Reshaping a nanobody against a PadR-like transcriptional regulator

The target, a PadR-like family transcriptional regulator: MSTDLGTAEGMESRELVHFVTQQTRFALINNILQHPEQLPSMYELEELNPSVSEATVYKHVQKLIDAGIVKEVALDDDQRRQGYPWKFYGLTENGREFLDDHNLLAAEETLQQIYKTISDKPEKMVKYENAPRPEDA

The starting nanobody: QVKLEESGGGLVQAGGSLRLSCAASGSISNLYFMGWFRQAPGKEREFVADIKTDNGRTYYADSVKGRFTIYRDNYKNTVYLQMNSLKPEDTAVYYCNAYDLRPSELYWGQGTQVTVSS

Here is the predicted structure of the unmutated complex.
Amino acid sequence: MSTDLGTAEGMESRELVHFVTQQTRFALINNILQHPEQLPSMYELEELNPSVSEATVYKHVQKLIDAGIVKEVALDDDQRRQGYPWKFYGLTENGREFLDDHNLLAAEETLQQIYKTISDKPEKMVKYENAPRPEDA
Amino acid sequence: QVKLEESGGGLVQAGGSLRLSCAASGSISNLYFMGWFRQAPGKEREFVADIKTDNGRTYYADSVKGRFTIYRDNYKNTVYLQMNSLKPEDTAVYYCNAYDLRPSELYWGQGTQVTVSS
Repeated sequence: MSTDLGTAEGMESRELVHFVTQQTRFALINNILQHPEQLPSMYELEELNPSVSEATVYKHVQKLIDAGIVKEVALDDDQRRQGYPWKFYGLTENGREFLDDHNLLAAEETLQQIYKTISDKPEKMVKYENAPRPEDA
Repeated sequence: QVKLEESGGGLVQAGGSLRLSCAASGSISNLYFMGWFRQAPGKEREFVADIKTDNGRTYYADSVKGRFTIYRDNYKNTVYLQMNSLKPEDTAVYYCNAYDLRPSELYWGQGTQVTVSS
């Protein structure tokens, strides 16, 4: 199951497990898993991580992208609307496979079930959560 | 860190009742939900009920609505699941869980067995 074949961005599997389980990076992965489209915008990620700065959230998302765990997807230019998000963040296929192989996706269904019971989200959060995502993301 | 300890499981005849308890300790001031999941042998873990820690709002799976009641003590560190009109299909290991929203994190107890005999 877990092998060196899963190495991403020059990291060995043990190093990558430590990398993705760093507190902020793992919270970001949970934010992706719980999202109804599994494609949160940066605003949604920042809102869910208020104990760190927006710059820190951005930095950790970029680190996850550089490691091949997360991807950025964007709406085509003609689909972008002022006041709505147009960049979103999800797991890559390789990232999902790595997390699954190391039992780091076990919480996925639970997170989705719990997150959908939340009824008191701020209006802007609901707006961004419901904004269209790319169809083939 | 959050630590959850369940108790109250056991063997009961169909139609009977049990009350499960879950005591939370540690960094519990920011918990968003506490609740219960269950897992029958060979099946996936499934949601049972949760309670919002600040205002007590509850949510139930359809399969238990009307039979199970989740509630908290006045100090908001222990959550109970009152299970009435139990059926053999309620047989499972019941797990207490807690959820932080910001940042999003799950915590689990070790589980308590509930067996409902027909």

The site centered on a helical stretch of the target, A107 to T117, and the loop residues I118 to D120 just after it. Beside these lay a patch around N30, N31 and Q34 and another from E47 to P50. Nanobody positions are counted straight along the chain, without an antibody numbering scheme. Every structure and binding effect here came from computer prediction, with nothing measured.

The first round tried R57->E/S104->W, and predicted affinity fell sharply. The nanobody's R57 had hydrogen bonded to the target's S119, while S104 in CDR3 bonded to target residues N30, N31 and Q34. The variant had no reliable docked position. Tryptophan may have been too big for that polar niche, and glutamate may have been repelled by the target's nearby D120.

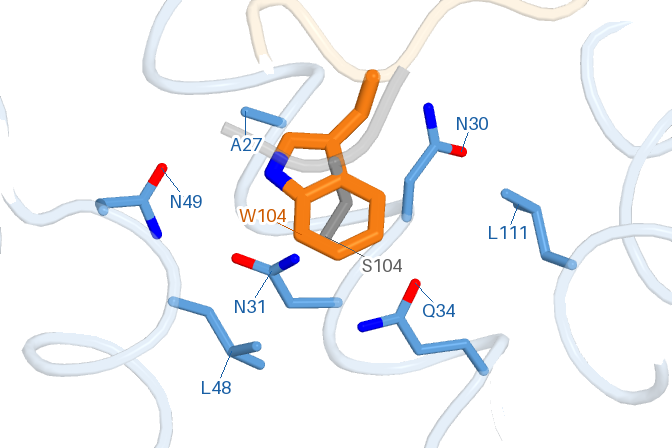
S104->W near the target's N30, N31 and Q34, with the old side chain gray, the new one orange and target residues blue. In every panel, a dashed line is a polar contact in that particular model; the description keeps to bonds found in a majority of the models.

Round two made F33->Y/Y99->D/L106->G, and the modelled interaction got much weaker. All three nanobody residues had covered the target helix: F33 at I114, T117 and I118, Y99 at L111 and I114, and L106 at A107, T110 and L111. No clear pose emerged, plausibly because a hydroxyl, a charge and a missing side chain all suited that greasy surface poorly.

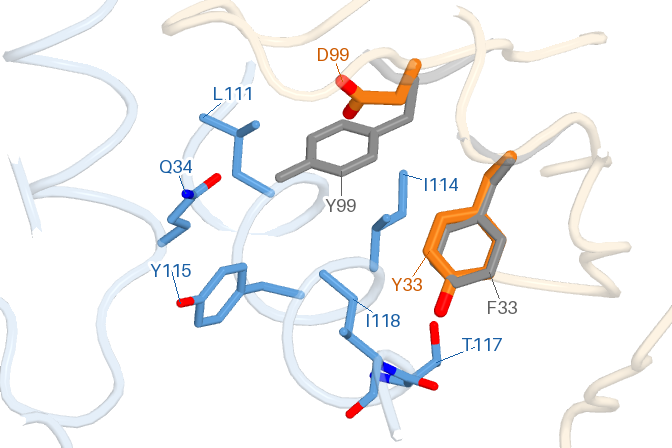
Y99->D and F33->Y overlaid on the earlier pose, near the target's Q34, L111, I114 and I118.

For D50->G/N97->T/Y99->N in round three, the predicted effect was strongly negative. The nanobody's D50 had hydrogen bonded to the target's T117, and N97 only grazed target I114. Y99 had paired its ring contacts with a hydrogen bond to target Q34, a double job for which asparagine was probably too short. The complex could not be placed with confidence.

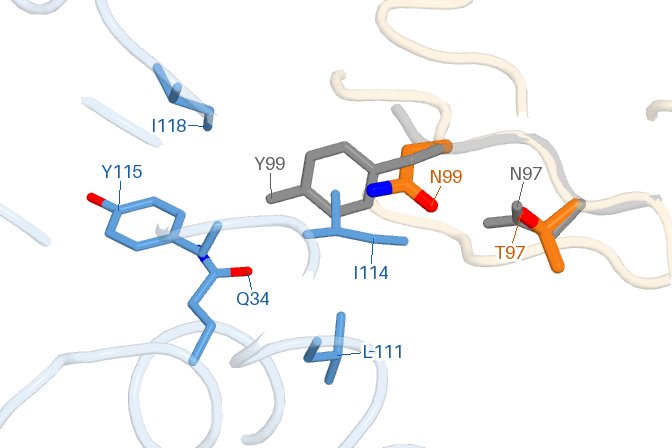
Y99->N and N97->T overlaid on the earlier pose, near the target's Q34, L111 and I114.

Round four, F33->H/K52->N/R102->L, was expected to hurt, though less severely. The nanobody's K52 and R102 had formed salt bridges with the target's D120 and E47, respectively, and R102 also lay along target L48 and P50. Neutral replacements could keep neither bridge, and histidine made position 33 more polar. Any of these could explain why the pose became uncertain.

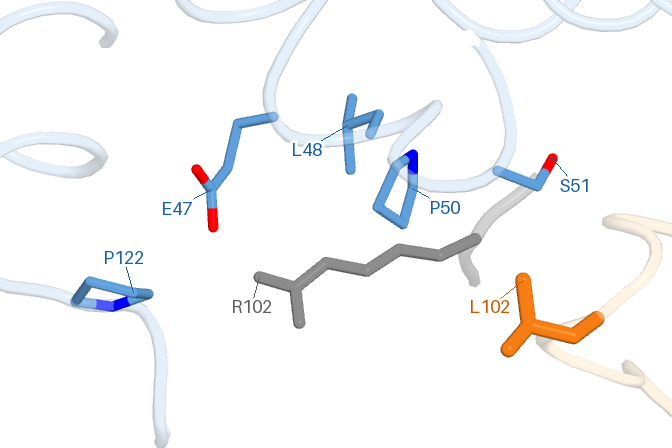
R102->L overlaid on the earlier pose, beside the target's E47, L48 and P50.

With I28->T/L31->I/L101->F in round five, predicted affinity dropped steeply. Neither CDR1 residue had touched the target consistently, whereas L101 nestled among the target's L48, Y115 and I118. There was no dependable pose to inspect, but a rigid ring may have crowded a space that fitted leucine.

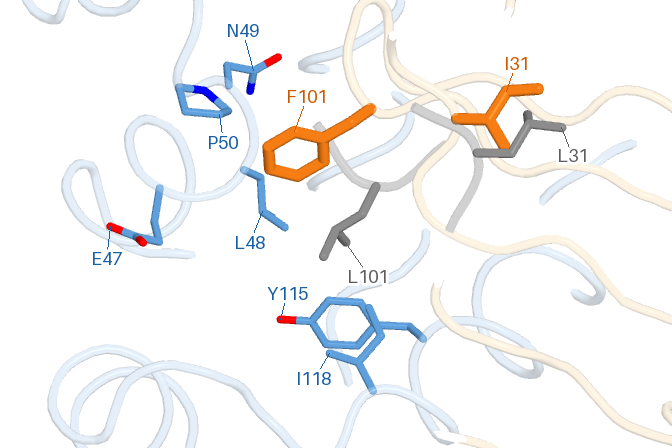
L101->F and L31->I, with the target's L48, P50, Y115 and I118.

Round six brought Y32->F/Y99->R/L106->I and a much weaker modelled interaction, again without a settled pose. The nanobody's Y32 had rested against the target's I118 and hydrogen bonded to D120, and phenylalanine lacked the hydroxyl for that bond. Arginine at 99 would have brought a charge up to the target's L111 and I114. The change at 106 was chemically milder, but its share could not be separated.

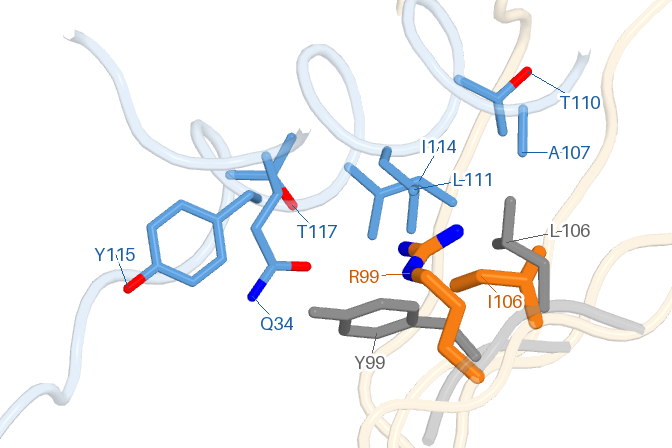
Y99->R and L106->I overlaid on the earlier pose, near the target's Q34, T110, L111 and I114.

Next came Y59->G/Y99->N, which was expected to hurt badly. Y59 in CDR2 had leaned on the target's T117, so the pair stripped two aromatic rings from the same target helix. That lost coverage may be why no convincing complex formed.

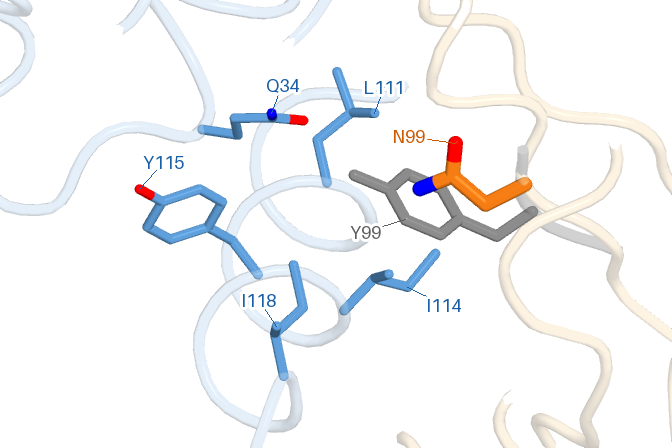
Y99->N, with the target's Q34, L111, I114 and Y115.

In round eight, Y32->T/S104->R had a large negative predicted effect and left the docking unresolved. Threonine was probably too short to span the target's I118 and D120 as Y32 had. Arginine, like tryptophan earlier, put a large side chain where a small serine had bonded to the target's N31 and Q34.

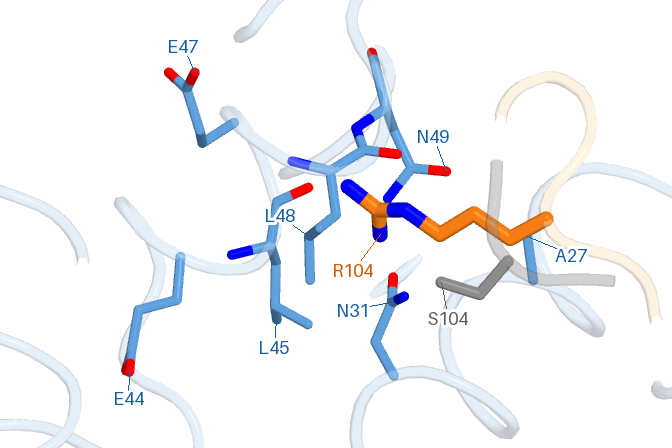
S104->R overlaid on the earlier pose, near the target's A27, N31, E47 and L48.

Round nine tested N97->H/R102->Q, and predicted affinity fell a long way. Histidine added polar bulk next to the target's I114, and glutamine removed the charge that had paired with target E47. With no trustworthy pose, either remained a possible cause.

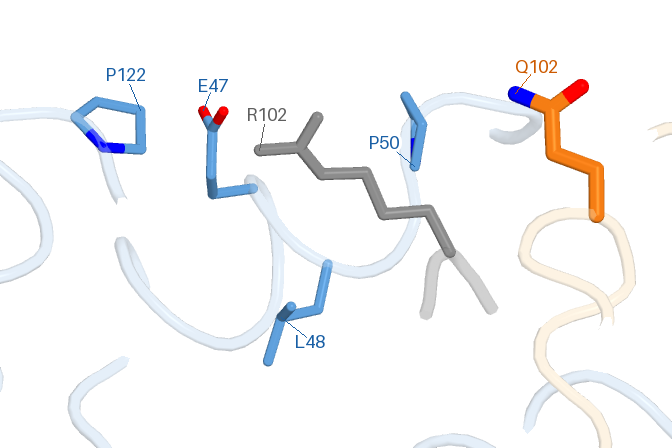
R102->Q overlaid on the earlier pose, beside the target's E47, L48 and P50.

Under K52->R/Y99->G/P103->F in round ten, the modelled interaction weakened greatly. Arginine kept the charge that had faced the target's D120, but glycine erased the side chain of Y99. P103 had only brushed the target's A27, L48 and N49, although its rigidity may have shaped CDR3. This variant also found no firm position, and the starting design remained the current lead.

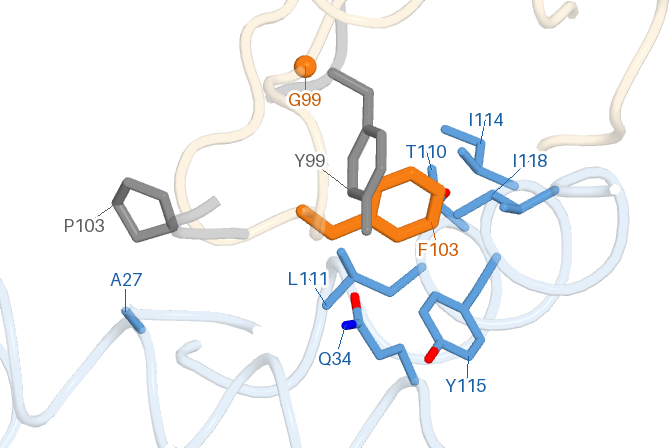
P103->F and Y99->G overlaid on the earlier pose, near the target's A27, Q34, L111 and I114.

Round eleven made I28->T/N55->D/L106->I, and the modelled interaction got stronger. Where leucine had met the target's A107, T110 and L111, isoleucine now met I114. Elsewhere, the nanobody's F37 gained contact with target Q113, and its F47 and D50 with target T117. T28 stayed out of steady contact, and D55 sat near the target's like-charged D120, which offered no obvious benefit. A closer fit along the helix may have been responsible, though no single mutation could take the credit. All three were carried forward in what became the current lead.

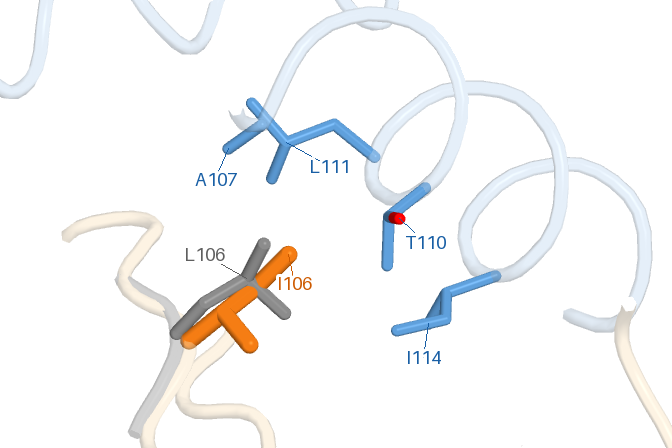
L106->I, with the target's A107, T110, L111 and I114.

On that background, Y32->W/F33->N/P103->V lowered predicted affinity heavily, and the pose was no longer clear. Tryptophan lacked the hydroxyl Y32 had offered the target's D120, and asparagine put a polar group against target I114 and I118. Replacing the proline may also have loosened CDR3.

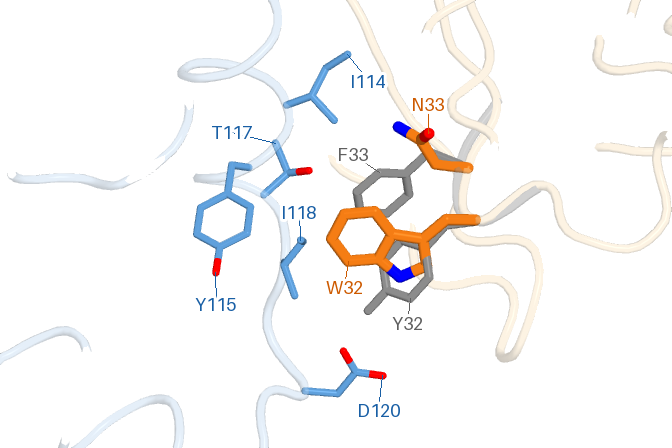
F33->N and Y32->W overlaid on the earlier pose, near the target's I114, T117, I118 and D120.

Round thirteen paired R57->E/I106->S, for a strongly negative predicted effect. As in round one, glutamate replaced the arginine bonded to the target's S119. Serine was a small, polar substitute for the isoleucine against target I114, and probably left the helix less well covered. No reliable binding mode was found.

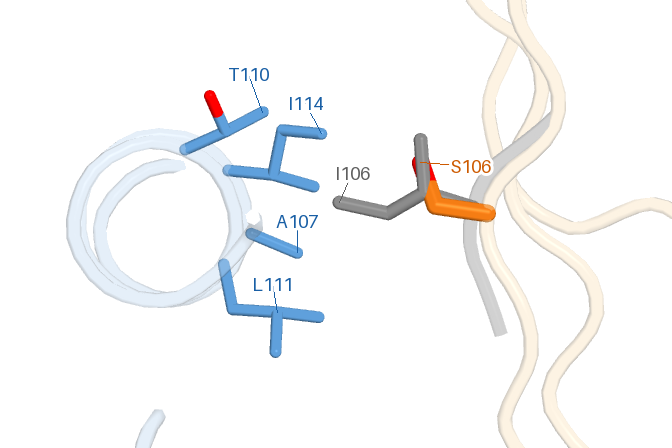
I106->S overlaid on the earlier pose, near the target's T110, L111 and I114.

With F33->I/N97->I in round fourteen, predicted affinity rose. I33 kept the contacts with the target's I114 and I118 but let go of T117, and I97 sat properly against I114, which asparagine had only skimmed. This suggested that nonpolar character mattered more than a ring at 33, and that it suited 97 as well. There were apparent costs: the nanobody's F47 lost a backbone hydrogen bond to target Q113, L101 lost touch with target I118, and D54 came near the like-charged target D120. Both mutations joined the current lead.

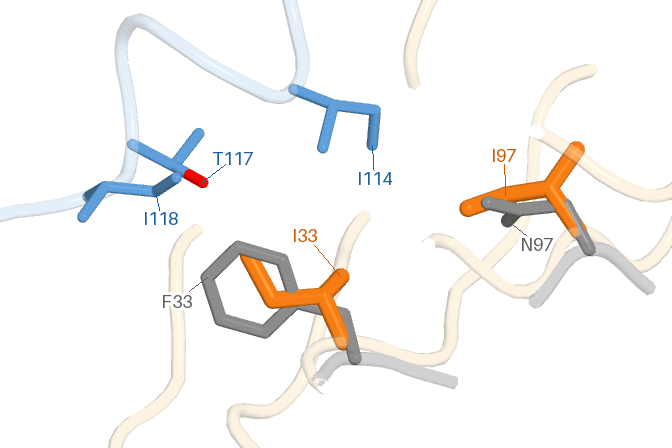
F33->I and N97->I, with the target's I114, T117 and I118.

Round fifteen tried Y32->L/D50->P, and the modelled interaction became far weaker. Neither new side chain could keep the old hydrogen bonds, from Y32 to the target's D120 and from D50 to its T117. Proline may also have strained the nanobody's backbone, but the pose was too uncertain to tell.

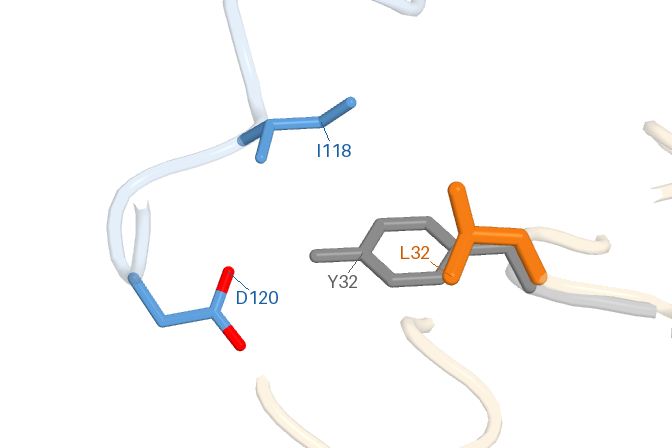
Y32->L overlaid on the earlier pose, beside the target's I118 and D120.

In round sixteen, I33->Q/Y99->E/R102->Q was expected to hurt considerably. I33 and Y99 had both covered the target's I114, which would now face an amide and an acid. R102 had been holding the backbone of target E47 and lying along L48 and P50. No credible pose resulted, and the current lead stood.

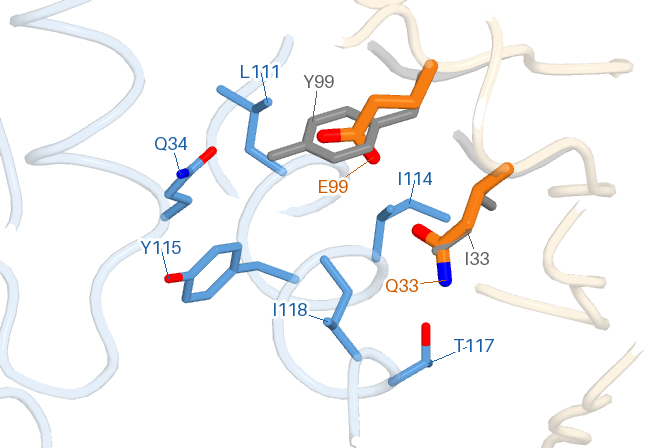
Y99->E and I33->Q overlaid on the earlier pose, near the target's Q34, L111, I114 and I118.

The best design overall came from round fourteen and carried I28->T/F33->I/N55->D/N97->I/L106->I. Its predicted binding was much stronger than the starting nanobody's, although the modelled interface was only moderately certain.

The final sequence: QVKLEESGGGLVQAGGSLRLSCAASGSTSNLYIMGWFRQAPGKEREFVADIKTDDGRTYYADSVKGRFTIYRDNYKNTVYLQMNSLKPEDTAVYYCIAYDLRPSEIYWGQGTQVTVSS

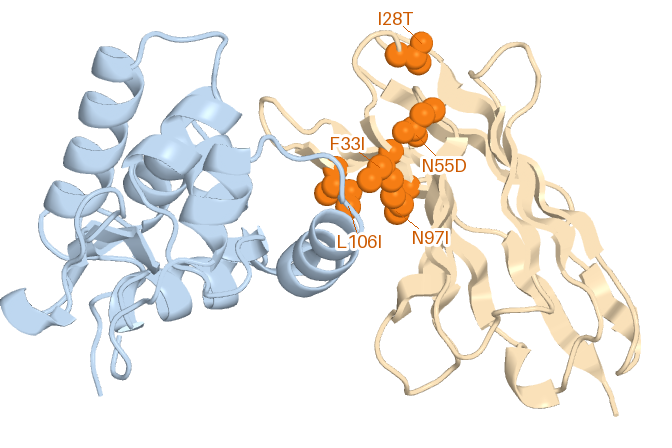
The whole final complex, with the target pale blue, the nanobody pale orange and side chains that differ from the start as orange spheres.

For this target, the predictions favored nonpolar coverage of the helix around I114. Isoleucines at nanobody positions 33 and 97 supplied it, helped by framework residues F37, F47 and W108 and by I106, which ended up against the target's T110 and L111. They also favored keeping tyrosine at 99, where it both covered the helix and bonded to target Q34, and leucine at 101, against target L48 and Y115.

Around that core, the favored designs kept specific partners: Y32 and K52 for the target's D120, D50 and Y59 for its T117, R102 for its E47 to P50 stretch, and a small S104 for its N30, N31 and Q34. The predictions argued against polar residues at 33, glycine or serine at 106, bulk at 104, glutamate at 57, and replacing Y32, Y99 or R102. Since every mutation was tested alongside others, these preferences are inferences from combinations.